Interviewer: The starting design is a nanobody against a nucleotidyltransferase domain-containing protein from Eubacteriales.

Target: MKETGIKPIVLNEIVDFAVKYGLEMVILFGSRAKGSYQRASDIDLAVEGGDIDKFAVAMEEETSTLLKFDVLK

Starting design: EVQLVESGGGLVQAGGSLRLSCAASGSISYYIESRWYRQAPGKQRELVASIDSGGSIKYVDSVKGRFTISRDNAENTLYLQMNSLKPEDTAVYYCWDKVYGDNLSFYWGQGTQVTVSS

Predicted complex (target, then binder):
Amino acid sequence: MKETGIKPIVLNEIVDFAVKYGLEMVILFGSRAKGSYQRASDIDLAVEGGDIDKFAVAMEEETSTLLKFDVLK
Amino acid sequence: EVQLVESGGGLVQAGGSLRLSCAASGSISYYIESRWYRQAPGKQRELVASIDSGGSIKYVDSVKGRFTISRDNAENTLYLQMNSLKPEDTAVYYCWDKVYGDNLSFYWGQGTQVTVSS
């Protein structure tokens, strides 16, 4: 698995909020998936199911990172 | 894309046993970790058990000694053996896979109902 640069606590928060909002799928893509990210690179997530809008808000407002999330259906 | 389908749920008396299965299909490149979650009516979905590709297993305290998670990696099938069932184990049980192919991905199944009567 390629290094994503995402702290384990943030990965856990992604999963926990996906559970809270009933998501069925989360895929990490973009530079962090390719291992070509910069320190300030966005976290790009493709998602399906559940309340995607509330999940996206939680990613921006309630996680332990200041990095920007791009949440795409 | 991976699809997860749970089976093995049903109605059982307290003290009984059930064995849940979760079959994974689709393009599975590299398995990392699997989990069982459960959701009782009106409650949030909670972690029950996990197993990773290195064989590390964890359980929530309320099921330790009663539930056993295992995985058949050749068949991409996750199991949960549930013994000494209690009414408080009543929930919809969901499997979860963490996989890596071109991308790190997380998937949840549709769930299977477990009902434990007193």

With each chain numbered sequentially, how does the binder sit?

Designer: Every structure and binding effect here is computed, not measured. The binder's CDR3 loop runs alongside a target strand: L104, F106 and framework W108 form backbone hydrogen bonds with target L28, V26 and E24. Binder W96, F106, W108, Y37 and R45 cover a helix around target V15 and V19. This design is our initial template.

Interviewer: What about N103D with L104F?

Designer: N103 rests on target I27, and both old residues hydrogen-bond to target L28. Predicted binding is greatly reduced, with no reliable placement of the binder. Added charge or aromatic bulk may disturb the strand pairing.

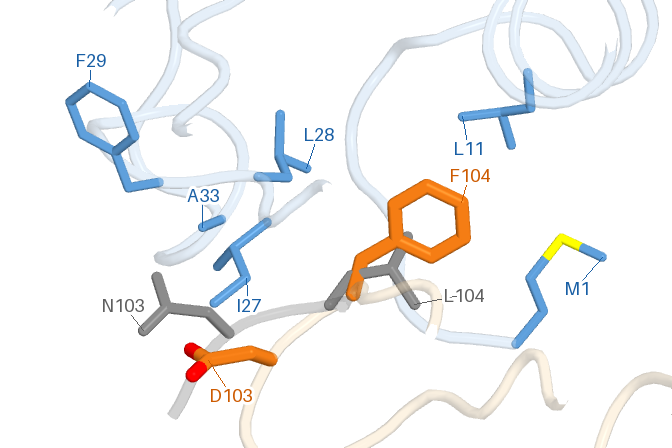
N103D and L104F near target I27, L28 and F29, with old side chains gray, new ones orange and the target blue. These views use one predicted model apiece and draw its polar contacts as dashes; the text counts only contacts that most of the models share.

Interviewer: And L104M with F106M?

Designer: L104 lies against target L28, and F106 against target V15 and V26. The pair is predicted to be strongly deleterious, leaving the pose uncertain. Flexible methionines may fill these spaces less snugly.

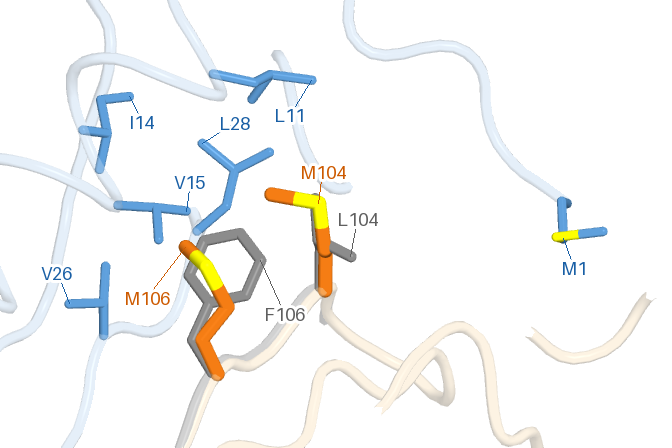
L104M and F106M near target V15, V26 and L28.

Interviewer: How does I57T with S105G fare?

Designer: I57 has no lasting target contact, while S105 touches target I27. This is expected to be a much weaker binder, with no dependable pose. Glycine could loosen the pairing strand.

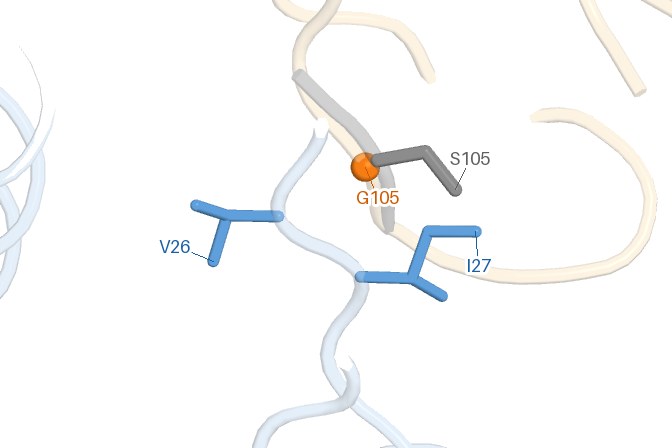
S105G beside target V26 and I27.

Interviewer: What of I32V with L104D?

Designer: I32 grazes target M1, and L104 meets target L28. The mutations are predicted to impair binding severely, and no clear arrangement emerges. Burying aspartate against leucine is probably costly.

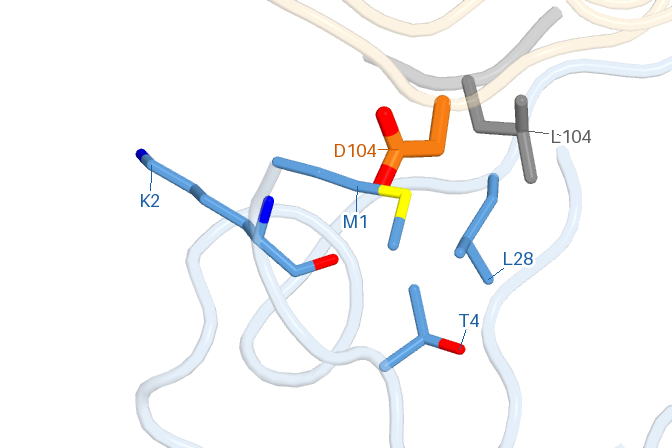
L104D near target M1 and L28.

Interviewer: Suppose we combine I32L, Y100R and S105G.

Designer: I32 brushes target M1, Y100 lies on target M1 and K2, and S105 meets target I27. The combination is predicted to be very harmful, without a trustworthy pose. Arginine might repel target K2, though the glycine is also suspect.

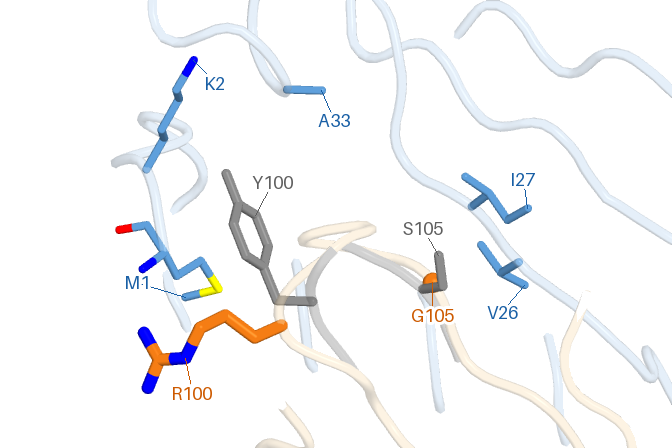
Y100R and S105G, overlaid on the template's pose, near target M1, K2 and I27.

Interviewer: What happens with L104A and S105N?

Designer: The old residues contact target L28 and I27, respectively. Predicted binding is sharply reduced, and the binder's position is unresolved. Alanine gives up nonpolar surface, and asparagine generally favors strands poorly.

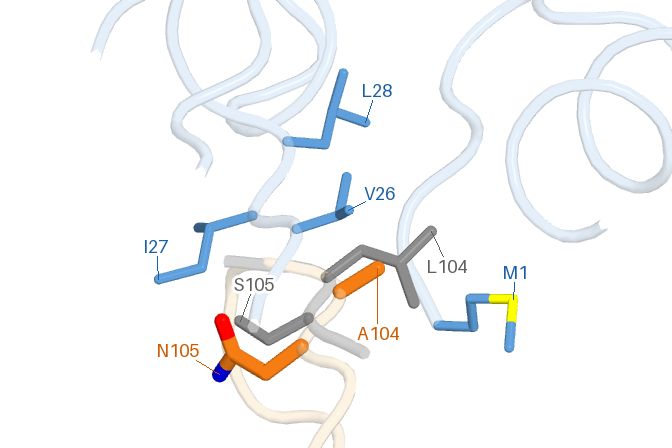
L104A and S105N near target I27 and L28.

Interviewer: And Y100D with Y107R?

Designer: Y100 touches target M1 and K2, hydrogen-bonding to the latter's backbone, while Y107 covers target M25. The variant is expected to be a far weaker binder, with no credible pose. Aspartate may be too short, or arginine unsuited to the methionine.

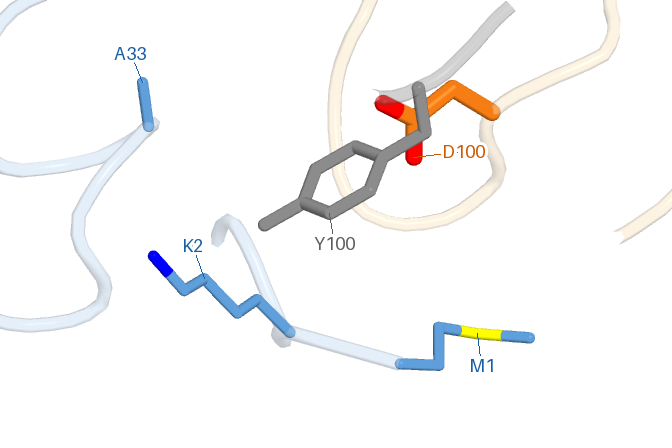
Y100D near target M1 and K2.

Interviewer: How about N103S with S105T?

Designer: Both old residues touch target I27, and N103 hydrogen-bonds to the backbone of target L28. The pair is predicted to be highly deleterious. No reliable pose shows why, but shortening 103 or branching 105 could upset the local fit.

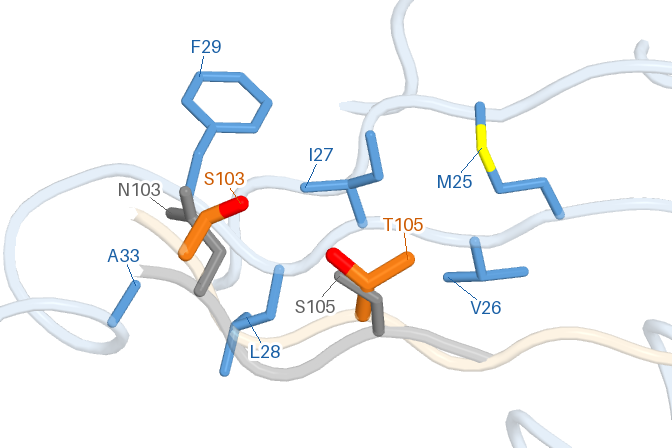
N103S and S105T near target I27, L28 and F29.

Interviewer: What about Y100E, L104I and Y107I?

Designer: The old residues meet target M1 and K2, L28, and M25, respectively. Predicted binding is improved, and this becomes the template. The replacements keep those contacts. Binder I32 settles onto target M1, G101 hydrogen-bonds to target K2, and N103 reaches target F29 while losing its bond to L28. Binder Y37 leaves target V19. Glutamate may complement the nearby lysine, and isoleucine suits strands, but the credit cannot be divided.

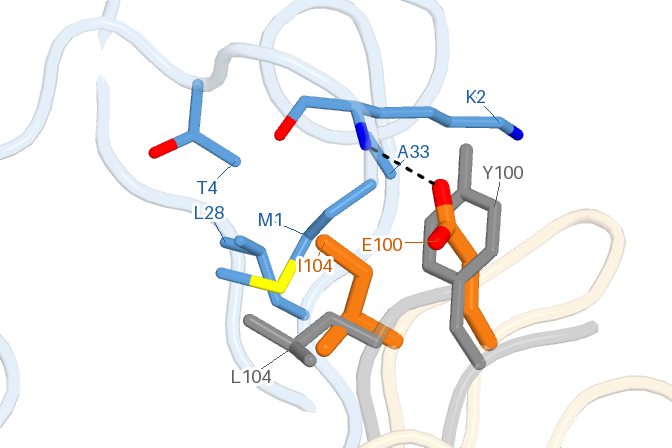
Y100E and L104I near target M1, K2 and L28.

Interviewer: From there, what do R35N, I104T and S105N do?

Designer: R35 skims target N12 and V15, I104 lies against target L28, and S105 grazes target V26 and I27. The set is predicted to impair binding greatly, leaving placement uncertain. Threonine keeps isoleucine's branching but may be too small and polar.

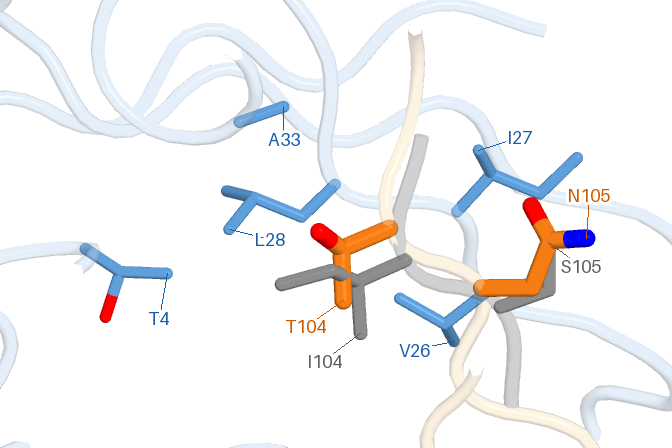
I104T and S105N near target V26, I27 and L28.

Interviewer: And W96M with V99I?

Designer: W96 rests on target V15, while V99 has no stable contact. The pair is predicted to be beneficial and joins the template. M96 only brushes target V15, I99 stays clear, and binder Y37 regains target V19. Less bulk at 96 may let the framework settle against the helix.

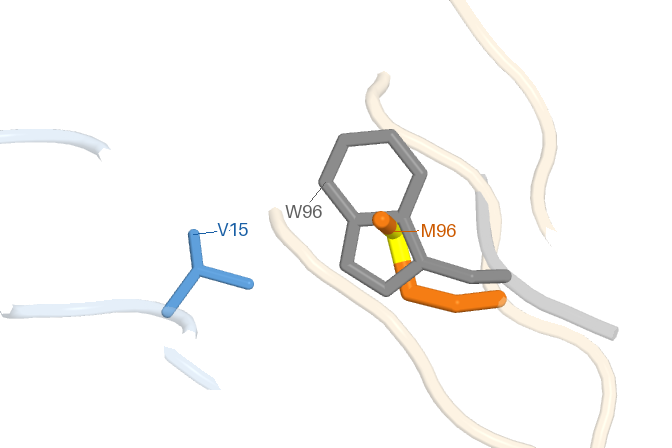
W96M beside target V15.

Interviewer: What about I57T with K98E?

Designer: Neither old residue steadily touches the target. This is expected to be a stronger binder, so the template takes both mutations. The new residues also stay clear, and contacts do not explain the gain. It does suggest that S105G was the problem in the earlier I57T variant.

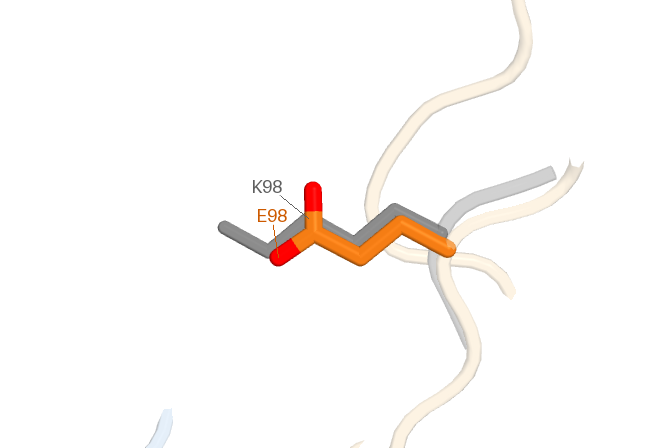
K98E, with no target residue close enough to draw.

Interviewer: How do S105L and F106L compare?

Designer: S105 lightly touches target V26 and I27, while F106 spans target V15 and V26. They are predicted to be harmful. L105 reaches target M25 and binder M96 closes on target V15, but L106 loses V15 while retaining V26 and its backbone bond. Leucine may be too short to bridge strand and helix.

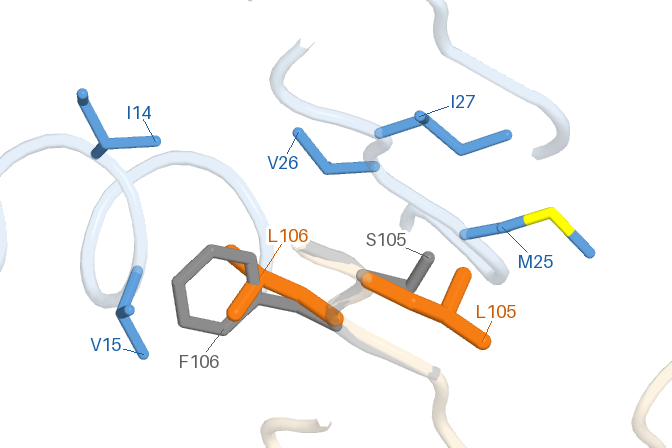
S105L and F106L near target V15, M25 and V26.

Interviewer: And G101P with D102T?

Designer: Both old residues make backbone hydrogen bonds to target K2. Predicted binding is drastically reduced, with no settled pose. Proline restricts the backbone, perhaps preventing a turn that glycine allows.

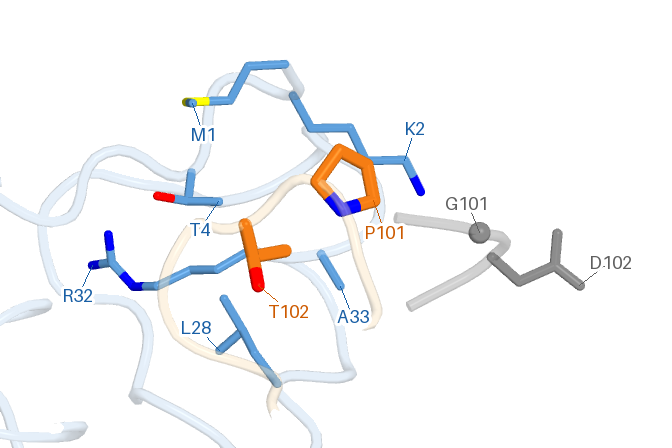
G101P and D102T, overlaid on the template's pose, near target M1 and K2.

Interviewer: What of N103D, I104T and I107L?

Designer: N103 touches target I27 and F29, I104 meets target L28, and I107 grazes target E24 and M25. Together the mutations are predicted to be severely deleterious, and the pose is unclear. N103D and I104T each appeared in another unfavorable variant, so either could be responsible.

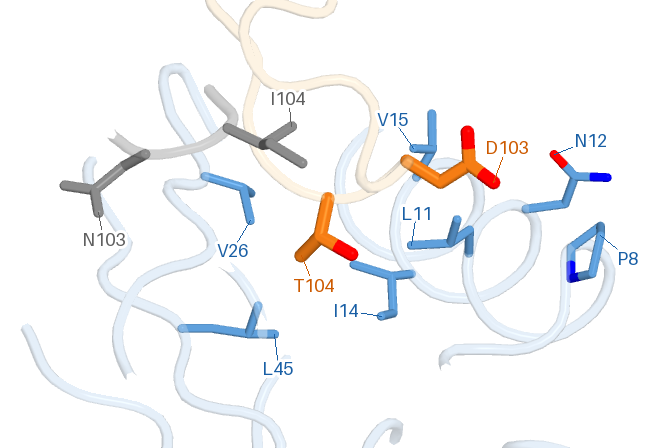
N103D and I104T, overlaid on the template's pose, with target L11, V15 and V26.

Interviewer: Suppose we take G101R with I104V.

Designer: G101 hydrogen-bonds to target K2, and I104 sits against target L28. The variant is expected to be a much weaker binder. R101 makes no lasting contact, and binder E100 stops resting on target K2. V104 keeps the backbone bond but loses the side-chain contact, suggesting that pairing alone is insufficient.

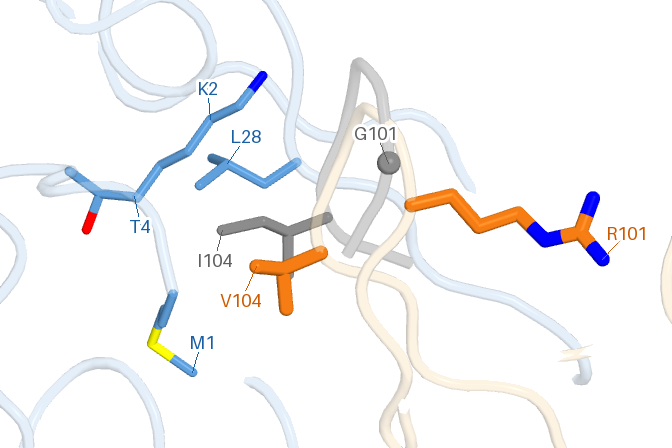
G101R and I104V near target K2 and L28.

Interviewer: How about G101H with N103V?

Designer: G101 bonds to target K2, while N103 lies on target I27 and F29. These are predicted to impair binding heavily. H101 loses that bond, and V103 keeps only target I27. As with proline and arginine, the loop may not accommodate a side chain at 101.

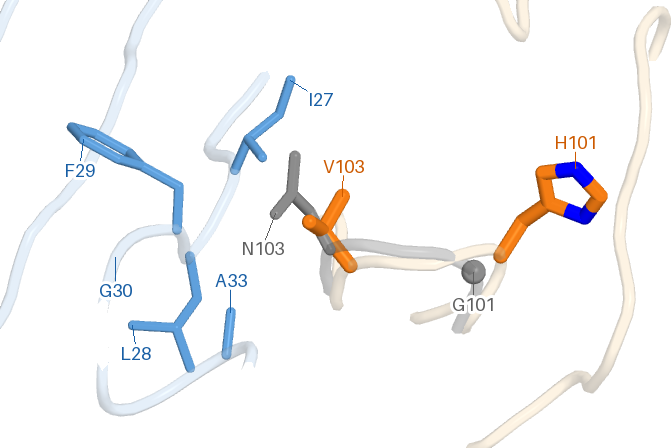
G101H and N103V near target I27 and F29.

Interviewer: And N103Y with F106S?

Designer: N103 contacts target I27 and F29, and F106 covers target V15 and V26. Predicted binding is greatly reduced, without a dependable pose. Serine removes the ring between helix and strand, and tyrosine may crowd the loop.

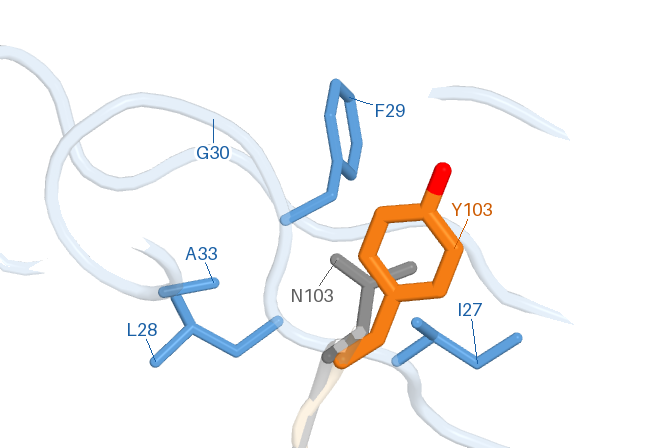
N103Y near target I27 and F29.

Interviewer: What about S29R with S105A?

Designer: Binder S29 has no steady contact, and S105 brushes target V26 and I27. The pair is predicted to be neutral, and the template stays. R29 remains clear and A105 makes the same light contacts, so serine's hydroxyl seems dispensable.

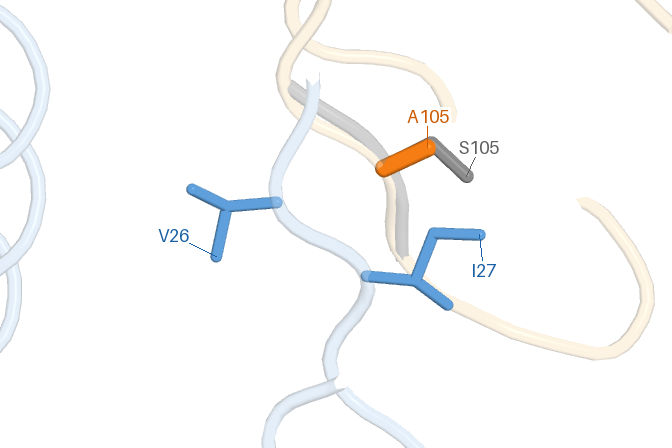
S105A beside target V26 and I27.

Interviewer: Which design is best overall?

Designer: The template carrying I57T, W96M, K98E, V99I, Y100E, L104I and Y107I. Its predicted binding is greatly improved over the start, and its interface is modelled with confidence.

Final design: EVQLVESGGGLVQAGGSLRLSCAASGSISYYIESRWYRQAPGKQRELVASIDSGGSTKYVDSVKGRFTISRDNAENTLYLQMNSLKPEDTAVYYCMDEIEGDNISFIWGQGTQVTVSS

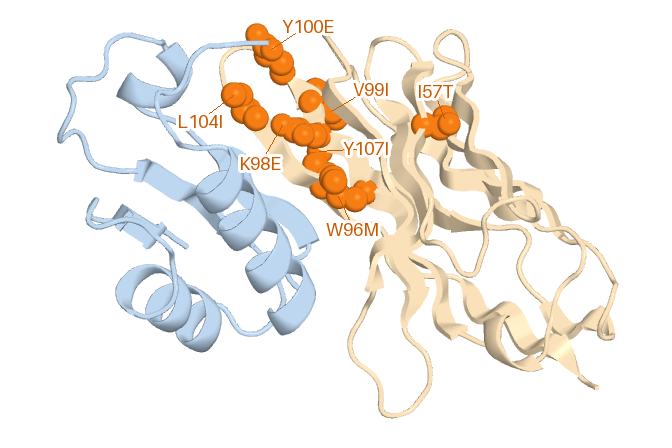
The final complex, with the target pale blue, the binder pale orange and side chains that differ from the start as orange spheres.

Interviewer: So what does this target want from a binder?

Designer: The predictions favor a strand whose backbone pairs with target E24, V26 and L28, backed by nonpolar side chains. Binder 104 suits isoleucine or leucine against target L28. Phenylalanine at 106 bridges target V15 and V26, while W108, Y37 and R45 cover the helix at target V19. Near target M1 and K2, they favor binder E100, G101 and D102, followed by N103 against target I27 and F29. Position 105 suits serine or alanine.

They disfavor smaller, polar or aromatic residues at 104, losing the ring at 106, replacing G101 or N103, and glycine or larger side chains at 105. Because every variant combines mutations, each single-position preference remains an inference.